Biochemist: The target is a DUF952 domain-containing protein from Streptomyces.

Target sequence: MIFHVVPLDDWLLAPDRPYSPRVLAEDGFIPCTADEQHALAVADTRFRAAVGPVMALMIDEQRLDARVRWEPAPLIYGRVNRSAVAGMLEVRRDAEGRALALALWS

Starting minibinder: DVEEERERLERRLDEAWEDLVRFLRDNAKNGNPRAYFRIFFNGAPLPEATPLVEEFRSIIAELKALA

Backbone model:
Amino acid sequence: MIFHVVPLDDWLLAPDRPYSPRVLAEDGFIPCTADEQHALAVADTRFRAAVGPVMALMIDEQRLDARVRWEPAPLIYGRVNRSAVAGMLEVRRDAEGRALALALWS
Amino acid sequence: DVEEERERLERRLDEAWEDLVRFLRDNAKNGNPRAYFRIFFNGAPLPEATPLVEEFRSIIAELKALA
Repeated sequence: MIFHVVPLDDWLLAPDRPYSPRVLAEDGFIPCTADEQHALAVADTRFRAAVGPVMALMIDEQRLDARVRWEPAPLIYGRVNRSAVAGMLEVRRDAEGRALALALWS
Repeated sequence: DVEEERERLERRLDEAWEDLVRFLRDNAKNGNPRAYFRIFFNGAPLPEATPLVEEFRSIIAELKALA
């Protein structure tokens, strides 16, 4: 299970097509984390100014069409087929956008 | 005046988010929003969800324009 932090608005764009974030076009891969602790840190450092909910996608490597390389963190080299997403966690944030916890979406 | 509009949009965003989550929860096959969310976005989207998603995204776009 690998994790990818994304604003919910970006995830909801074109939901009938594979997920293709801007970072894939810019950098050639989608950065992920190996665990929830590192996903929370990414949310806290890179997503403080995000408008709306921020999510951590739980991605099953065995369901991905794209190749994953570990360098040393997991990187997805291609678009994410949405069937590879096993779940979502919401990043709980304070008024300043600090990432406090990951919570099951309920 | 801009601060009043931002606050109004933030309240609308909270309401739109709660409506979307409620819709997903009410339509989950086993009461699990995660399972329904996968069906909605990975296979057979329900047309009833499209207006909720569009409203949610529209409010975010307005908030970004104020920034």

Structural biologist: All structures and binding changes here come from a model's predictions, not from lab measurements.

Biochemist: What does G31P do, in the loop after the binder's first helix?

Structural biologist: Computed binding is unchanged. Neither glycine nor proline makes a lasting contact with the target, and the starting sequence remains the working design.

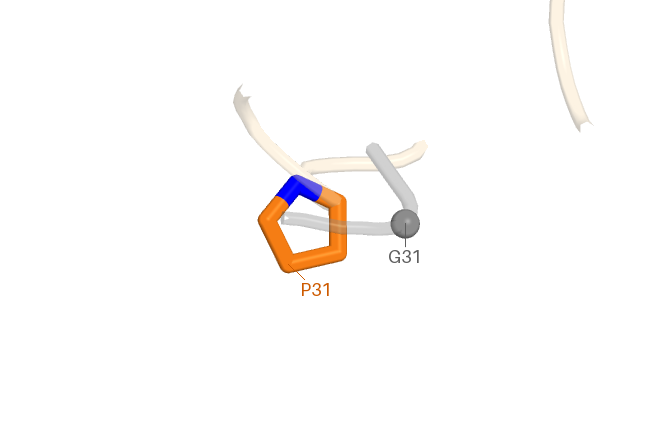
G31P, with the old binder overlaid on the new pose and no target residue in range; close-ups show old side chains gray, new ones orange and target residues blue. Here and below, any dashes link polar atoms that lie close in one sampled model; the description keeps to bonds found in a majority of the models.

Biochemist: And L13S in helix 1, with F41W in a loop?

Structural biologist: The pair is predicted to diminish binding and is dropped. The binder's Leu13 only grazes target Gly52, while its Phe41 rests on target Leu12 and Pro15. The model cannot place the variant reliably, and either mutation could be responsible.

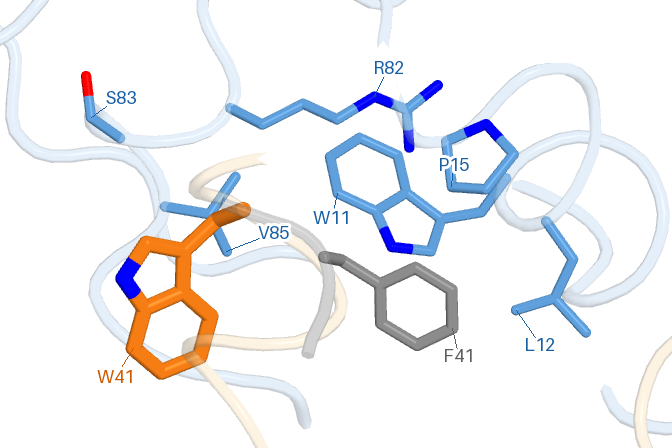
F41W overlaid on the earlier pose, near target Trp11, Leu12, Pro15 and Arg82.

Biochemist: What about R34Q and F37L, both in helix 2?

Structural biologist: Predicted binding holds level, so neither is kept. Gln34 stays against target Gly87, gives up Leu104 and hydrogen-bonds to the Met88 backbone. The smaller Leu37 retains target Met88 and Trp105 but loses Trp11.

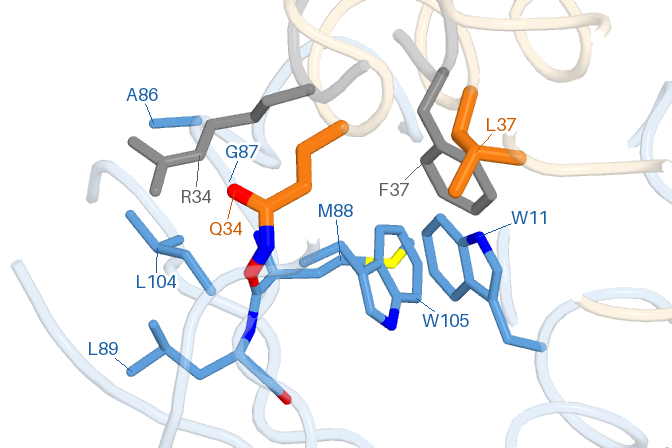
R34Q and F37L with target Trp11, Gly87, Met88, Leu104 and Trp105.

Biochemist: And P33I, in the same helix?

Structural biologist: It makes no real difference to computed binding and is left out. Proline brushes target Trp105, whereas isoleucine brushes Ala86. The binder shifts, with its Tyr36 replacing its Phe37 against target Trp105.

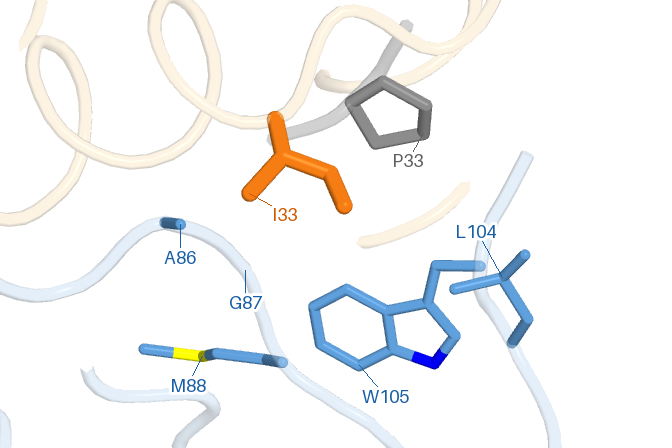
P33I, with the old binder overlaid on the new pose, near target Ala86 and Trp105.

Biochemist: How does F37Q fare with R57K, in helix 3?

Structural biologist: The variant is about as likely to bind, by the model, and is set aside. Gln37 loses the phenylalanine's hydrophobic contacts. Arg57 forms a salt bridge and a backbone hydrogen bond with target Asp9, while lysine merely skims target Leu12 and Leu13. The pose moves, bringing the binder's Phe40 onto target Leu8 and Met88, which may compensate.

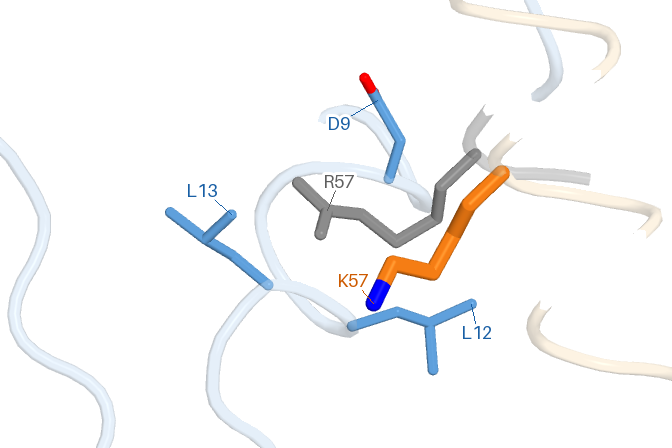
R57K beside target Asp9, Leu12 and Leu13.

Biochemist: What about I60K with L63A, further along helix 3?

Structural biologist: Computed binding goes down, and both are discarded. The original side chains both lean on target Val51, and the variant has no dependable pose. Adding a charge and removing bulk may spoil that hydrophobic patch, though the two effects cannot be separated.

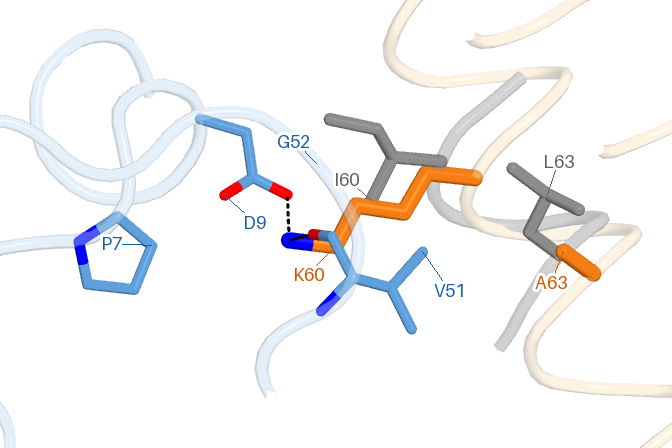
I60K and L63A near target Asp9, Val51 and Gly52.

Biochemist: And R38H, in the loop after helix 2?

Structural biologist: Predicted binding stays put, as does the working design. Arginine hydrogen-bonds to the backbone of target Val85 and touches Ala86, but lies near the similarly charged Arg63. Histidine has no stable contact, so lost attraction and relieved repulsion may cancel.

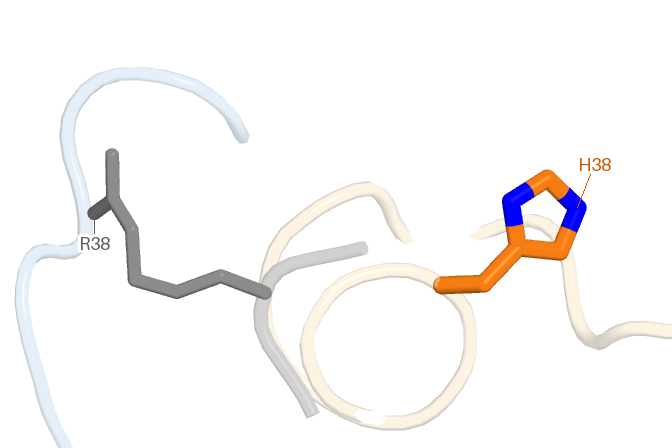
R38H, with the old binder overlaid on the new pose and no target residue in range.

Biochemist: What if that charge is reversed by R38D, alongside P51R in helix 3?

Structural biologist: Again computed binding hardly moves, and neither is retained. Asp38 forms no steady salt bridge with target Arg63, and binder position 51 has no regular partner before or after.

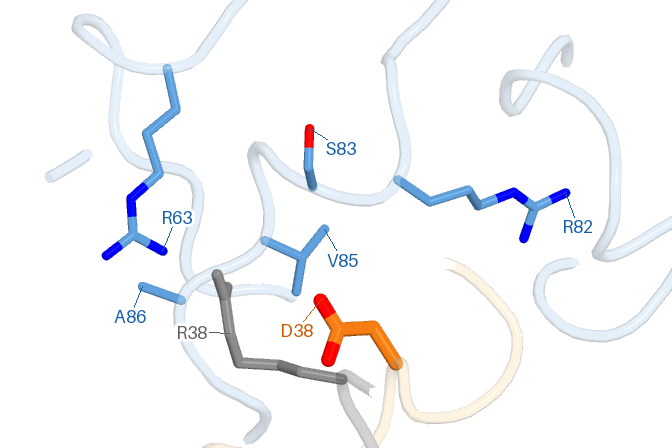
R38D with target Arg63, Val85 and Ala86.

Biochemist: What does I60L do alone?

Structural biologist: It makes the binder less likely to bind, by the model, so isoleucine stays. Ile60 sits against target Asp9 and Val51, while the leucine variant cannot be placed with confidence. These side chains are isomers, which suggests that shape matters here beyond hydrophobicity.

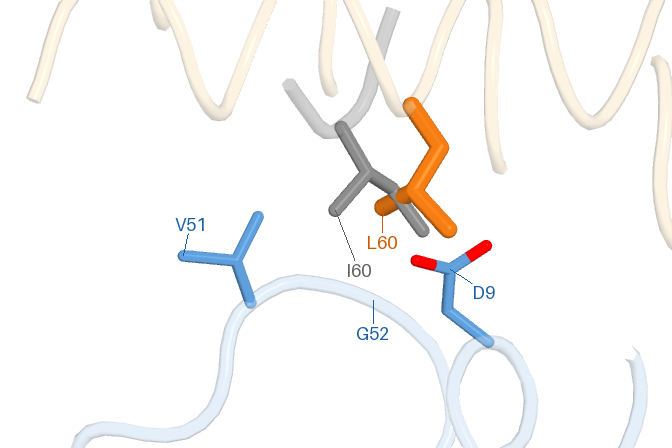
I60L beside target Asp9, Val51 and Gly52.

Biochemist: And W17K in helix 1, with A67Q at the binder's C-terminus?

Structural biologist: Computed binding goes up sharply, and this becomes the working design. Trp17 lies against target Leu8, Pro53 and Trp105. Lysine keeps the Pro53 contact and adds a salt bridge to target Glu90, while Gln67 just reaches target Val51, where alanine had no steady contact. The new charge pair is the likelier cause, but the mutations come together.

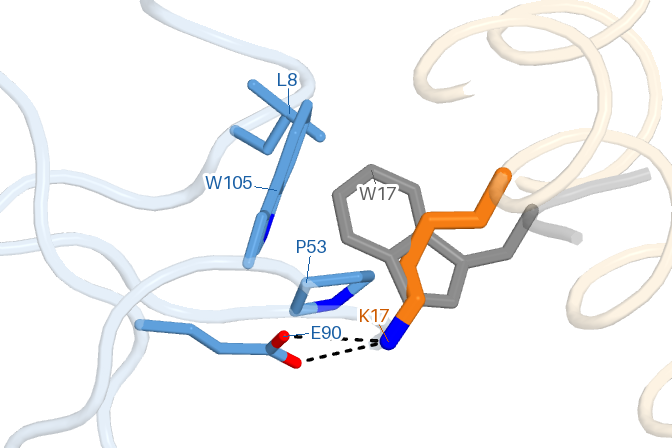
W17K with target Leu8, Pro53, Glu90 and Trp105.

Biochemist: What does the loop mutation F41Y do on that background?

Structural biologist: Predicted binding is much the same, so it is not adopted. Phe41 now touches target Trp11, Leu12, Pro15 and Arg82, whereas tyrosine keeps only Pro15. The other contacts appear dispensable.

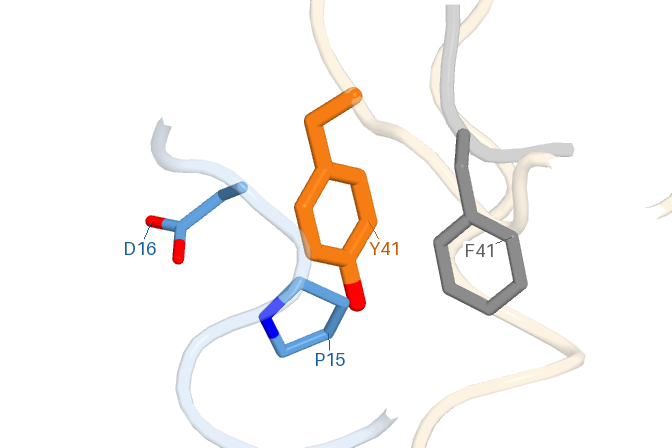
F41Y, with the old binder overlaid on the new pose, near target Pro15 and Asp16.

Biochemist: How about R34Y with R57Y?

Structural biologist: Computed binding goes down steeply, and the pair is dropped. Tyr34 keeps target Gly87 but loses Met58. Tyr57 hydrogen-bonds to the backbone of target Asp9, Leu12 and Leu13, yet cannot form the Asp9 salt bridge. Losing the positive charge, which lysine preserved earlier, may be the cost.

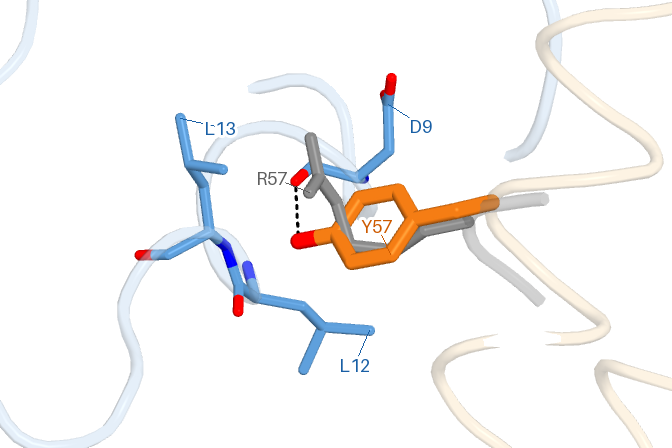
R57Y beside target Asp9, Leu12 and Leu13.

Biochemist: And R57Y with L20E, in helix 1?

Structural biologist: This variant is far less likely to bind, by the model, and is also discarded. No reliable pose emerges. Besides removing the Arg57 charge, it puts a carboxylate where the binder's Leu20 meets target Trp105, and either change could hurt.

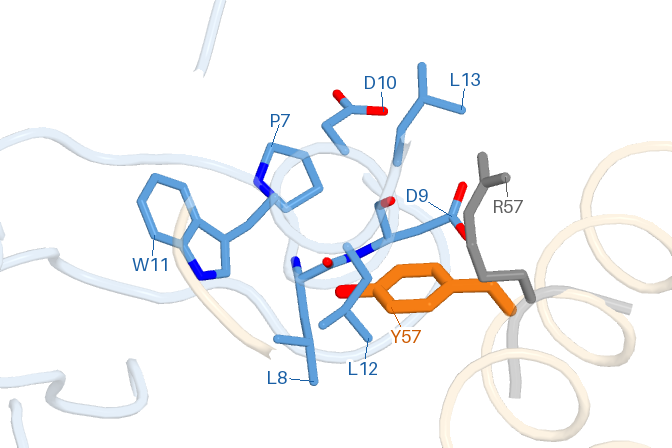
R57Y overlaid on the earlier pose, near target Asp9, Leu12 and Leu13.

Biochemist: What happens with I60M?

Structural biologist: It is predicted to boost binding and joins the working design. Methionine keeps isoleucine's contacts with target Asp9 and Val51 and adds Gly52, while the binder's Gln67 settles onto Val51. A flexible, unbranched hydrophobic chain probably fits this surface better than branched isoleucine or leucine.

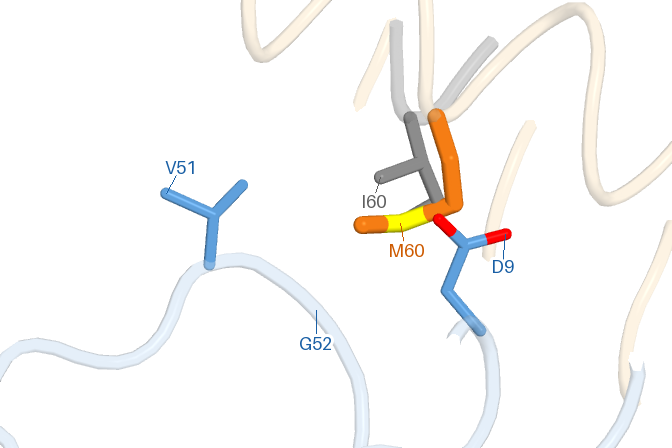
I60M with target Asp9, Val51 and Gly52.

Biochemist: And V53L with K64R, both in helix 3?

Structural biologist: Together they are predicted to diminish binding greatly, so neither stays. The binder's Val53 rests on target Leu12, and its Lys64 forms another salt bridge to target Asp9. Both replacements keep the chemistry but add bulk. Crowding is possible, but without a trustworthy pose the contacts cannot explain the drop.

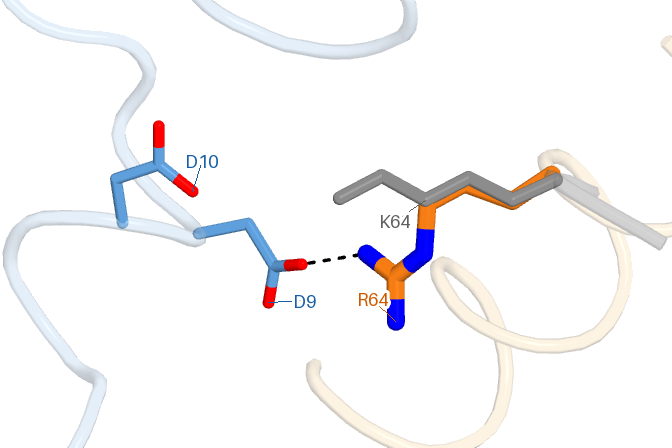
K64R near target Asp9 and Asp10.

Biochemist: What about A35L, in helix 2?

Structural biologist: Computed binding is essentially unaffected, and alanine stays. Neither side chain engages the target consistently.

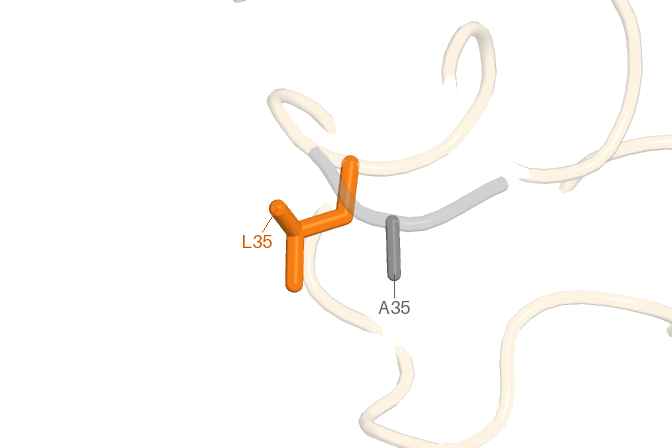
A35L, with no target residue close enough to draw.

Biochemist: And V21I in helix 1, with R57N?

Structural biologist: Computed binding goes down a long way, and both are left out. The binder's Val21 lies on target Trp105, and the short, neutral Asn57 cannot replace arginine's salt bridge to target Asp9. The pose is uncertain and Ile21 may contribute, but every variant lacking a positive charge at 57 has fared much worse.

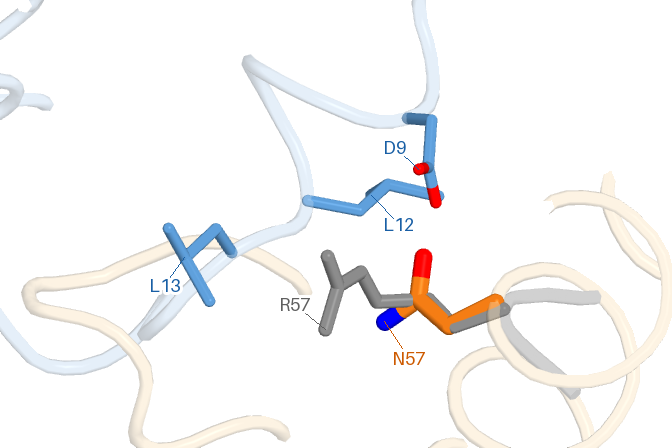
R57N overlaid on the earlier pose, near target Asp9, Leu12 and Leu13.

Biochemist: How does K17T with R38K turn out?

Structural biologist: It is less likely to bind, by the model, and is not kept. Thr17 only grazes target Pro53, losing Trp105 and the Glu90 salt bridge. Lys38 touches target Ala86 and, like arginine, sits near Arg63. Since position 38 tolerated bigger changes earlier, the lost bridge is the stronger suspect.

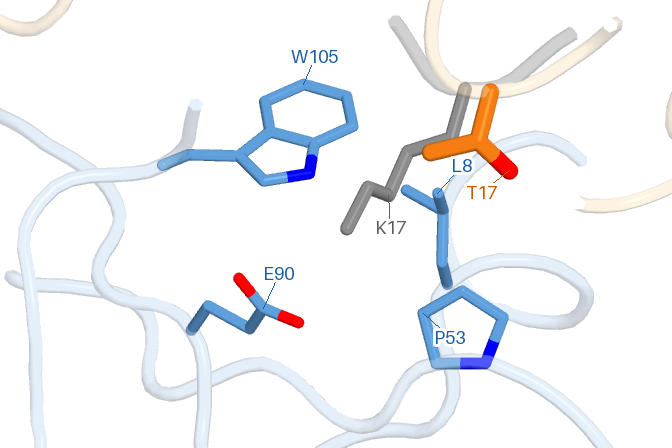
K17T with target Pro53, Glu90 and Trp105.

Biochemist: And Y36S with F37V, in helix 2?

Structural biologist: Computed binding goes up, and both enter the working design. Tyr36 only brushes target Trp105, and serine has no steady contact. Val37 trades the phenylalanine's contacts with target Met88 and Trp105 for one with Ala86. Smaller side chains may let the helix settle more easily, but the contacts do not explain the gain or single out either mutation.

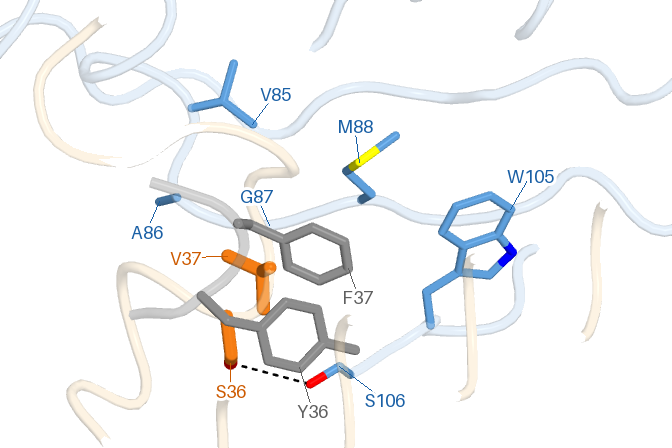
F37V and Y36S near target Ala86, Met88 and Trp105.

Biochemist: Which design is best overall?

Structural biologist: That last one, carrying W17K, Y36S, F37V, I60M and A67Q. It is far more likely to bind than the starting design, by the model, and its interface is predicted with confidence.

Final sequence: DVEEERERLERRLDEAKEDLVRFLRDNAKNGNPRASVRIFFNGAPLPEATPLVEEFRSIMAELKALQ

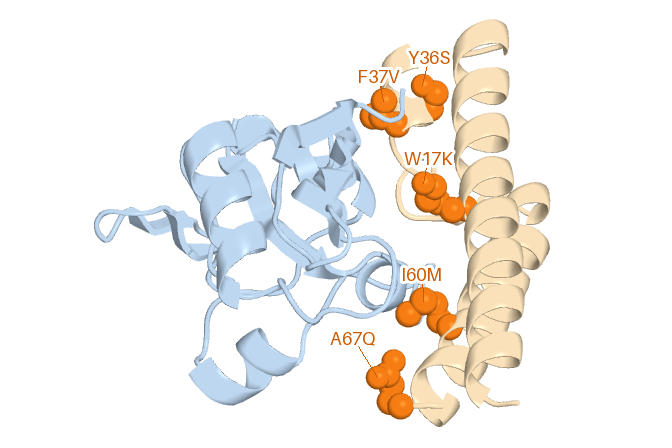
The final complex, with the target pale blue, the binder pale orange and side chains that differ from the start as orange spheres.

Biochemist: So what does this target want from a binder?

Structural biologist: The predictions favor long, positively charged side chains facing its acidic residues: Lys17 at target Glu90, and Arg57 and Lys64 at target Asp9. Hydrophobic packing surrounds them, with the binder's Val21 and Leu24 on target Trp105, its Val53 and Phe56 on target Leu12, and its Met60 on target Val51 and Gly52. Small residues at binder positions 36 and 37 are favored as a pair, while 31, 33, 35 and 38 appear tolerant.

The clearest single change to avoid is leucine at binder position 60. Paired mutations also argue, less directly, against losing the charge at 17 or 57, adding charge at 20 or 60, or enlarging 53 and 64 together.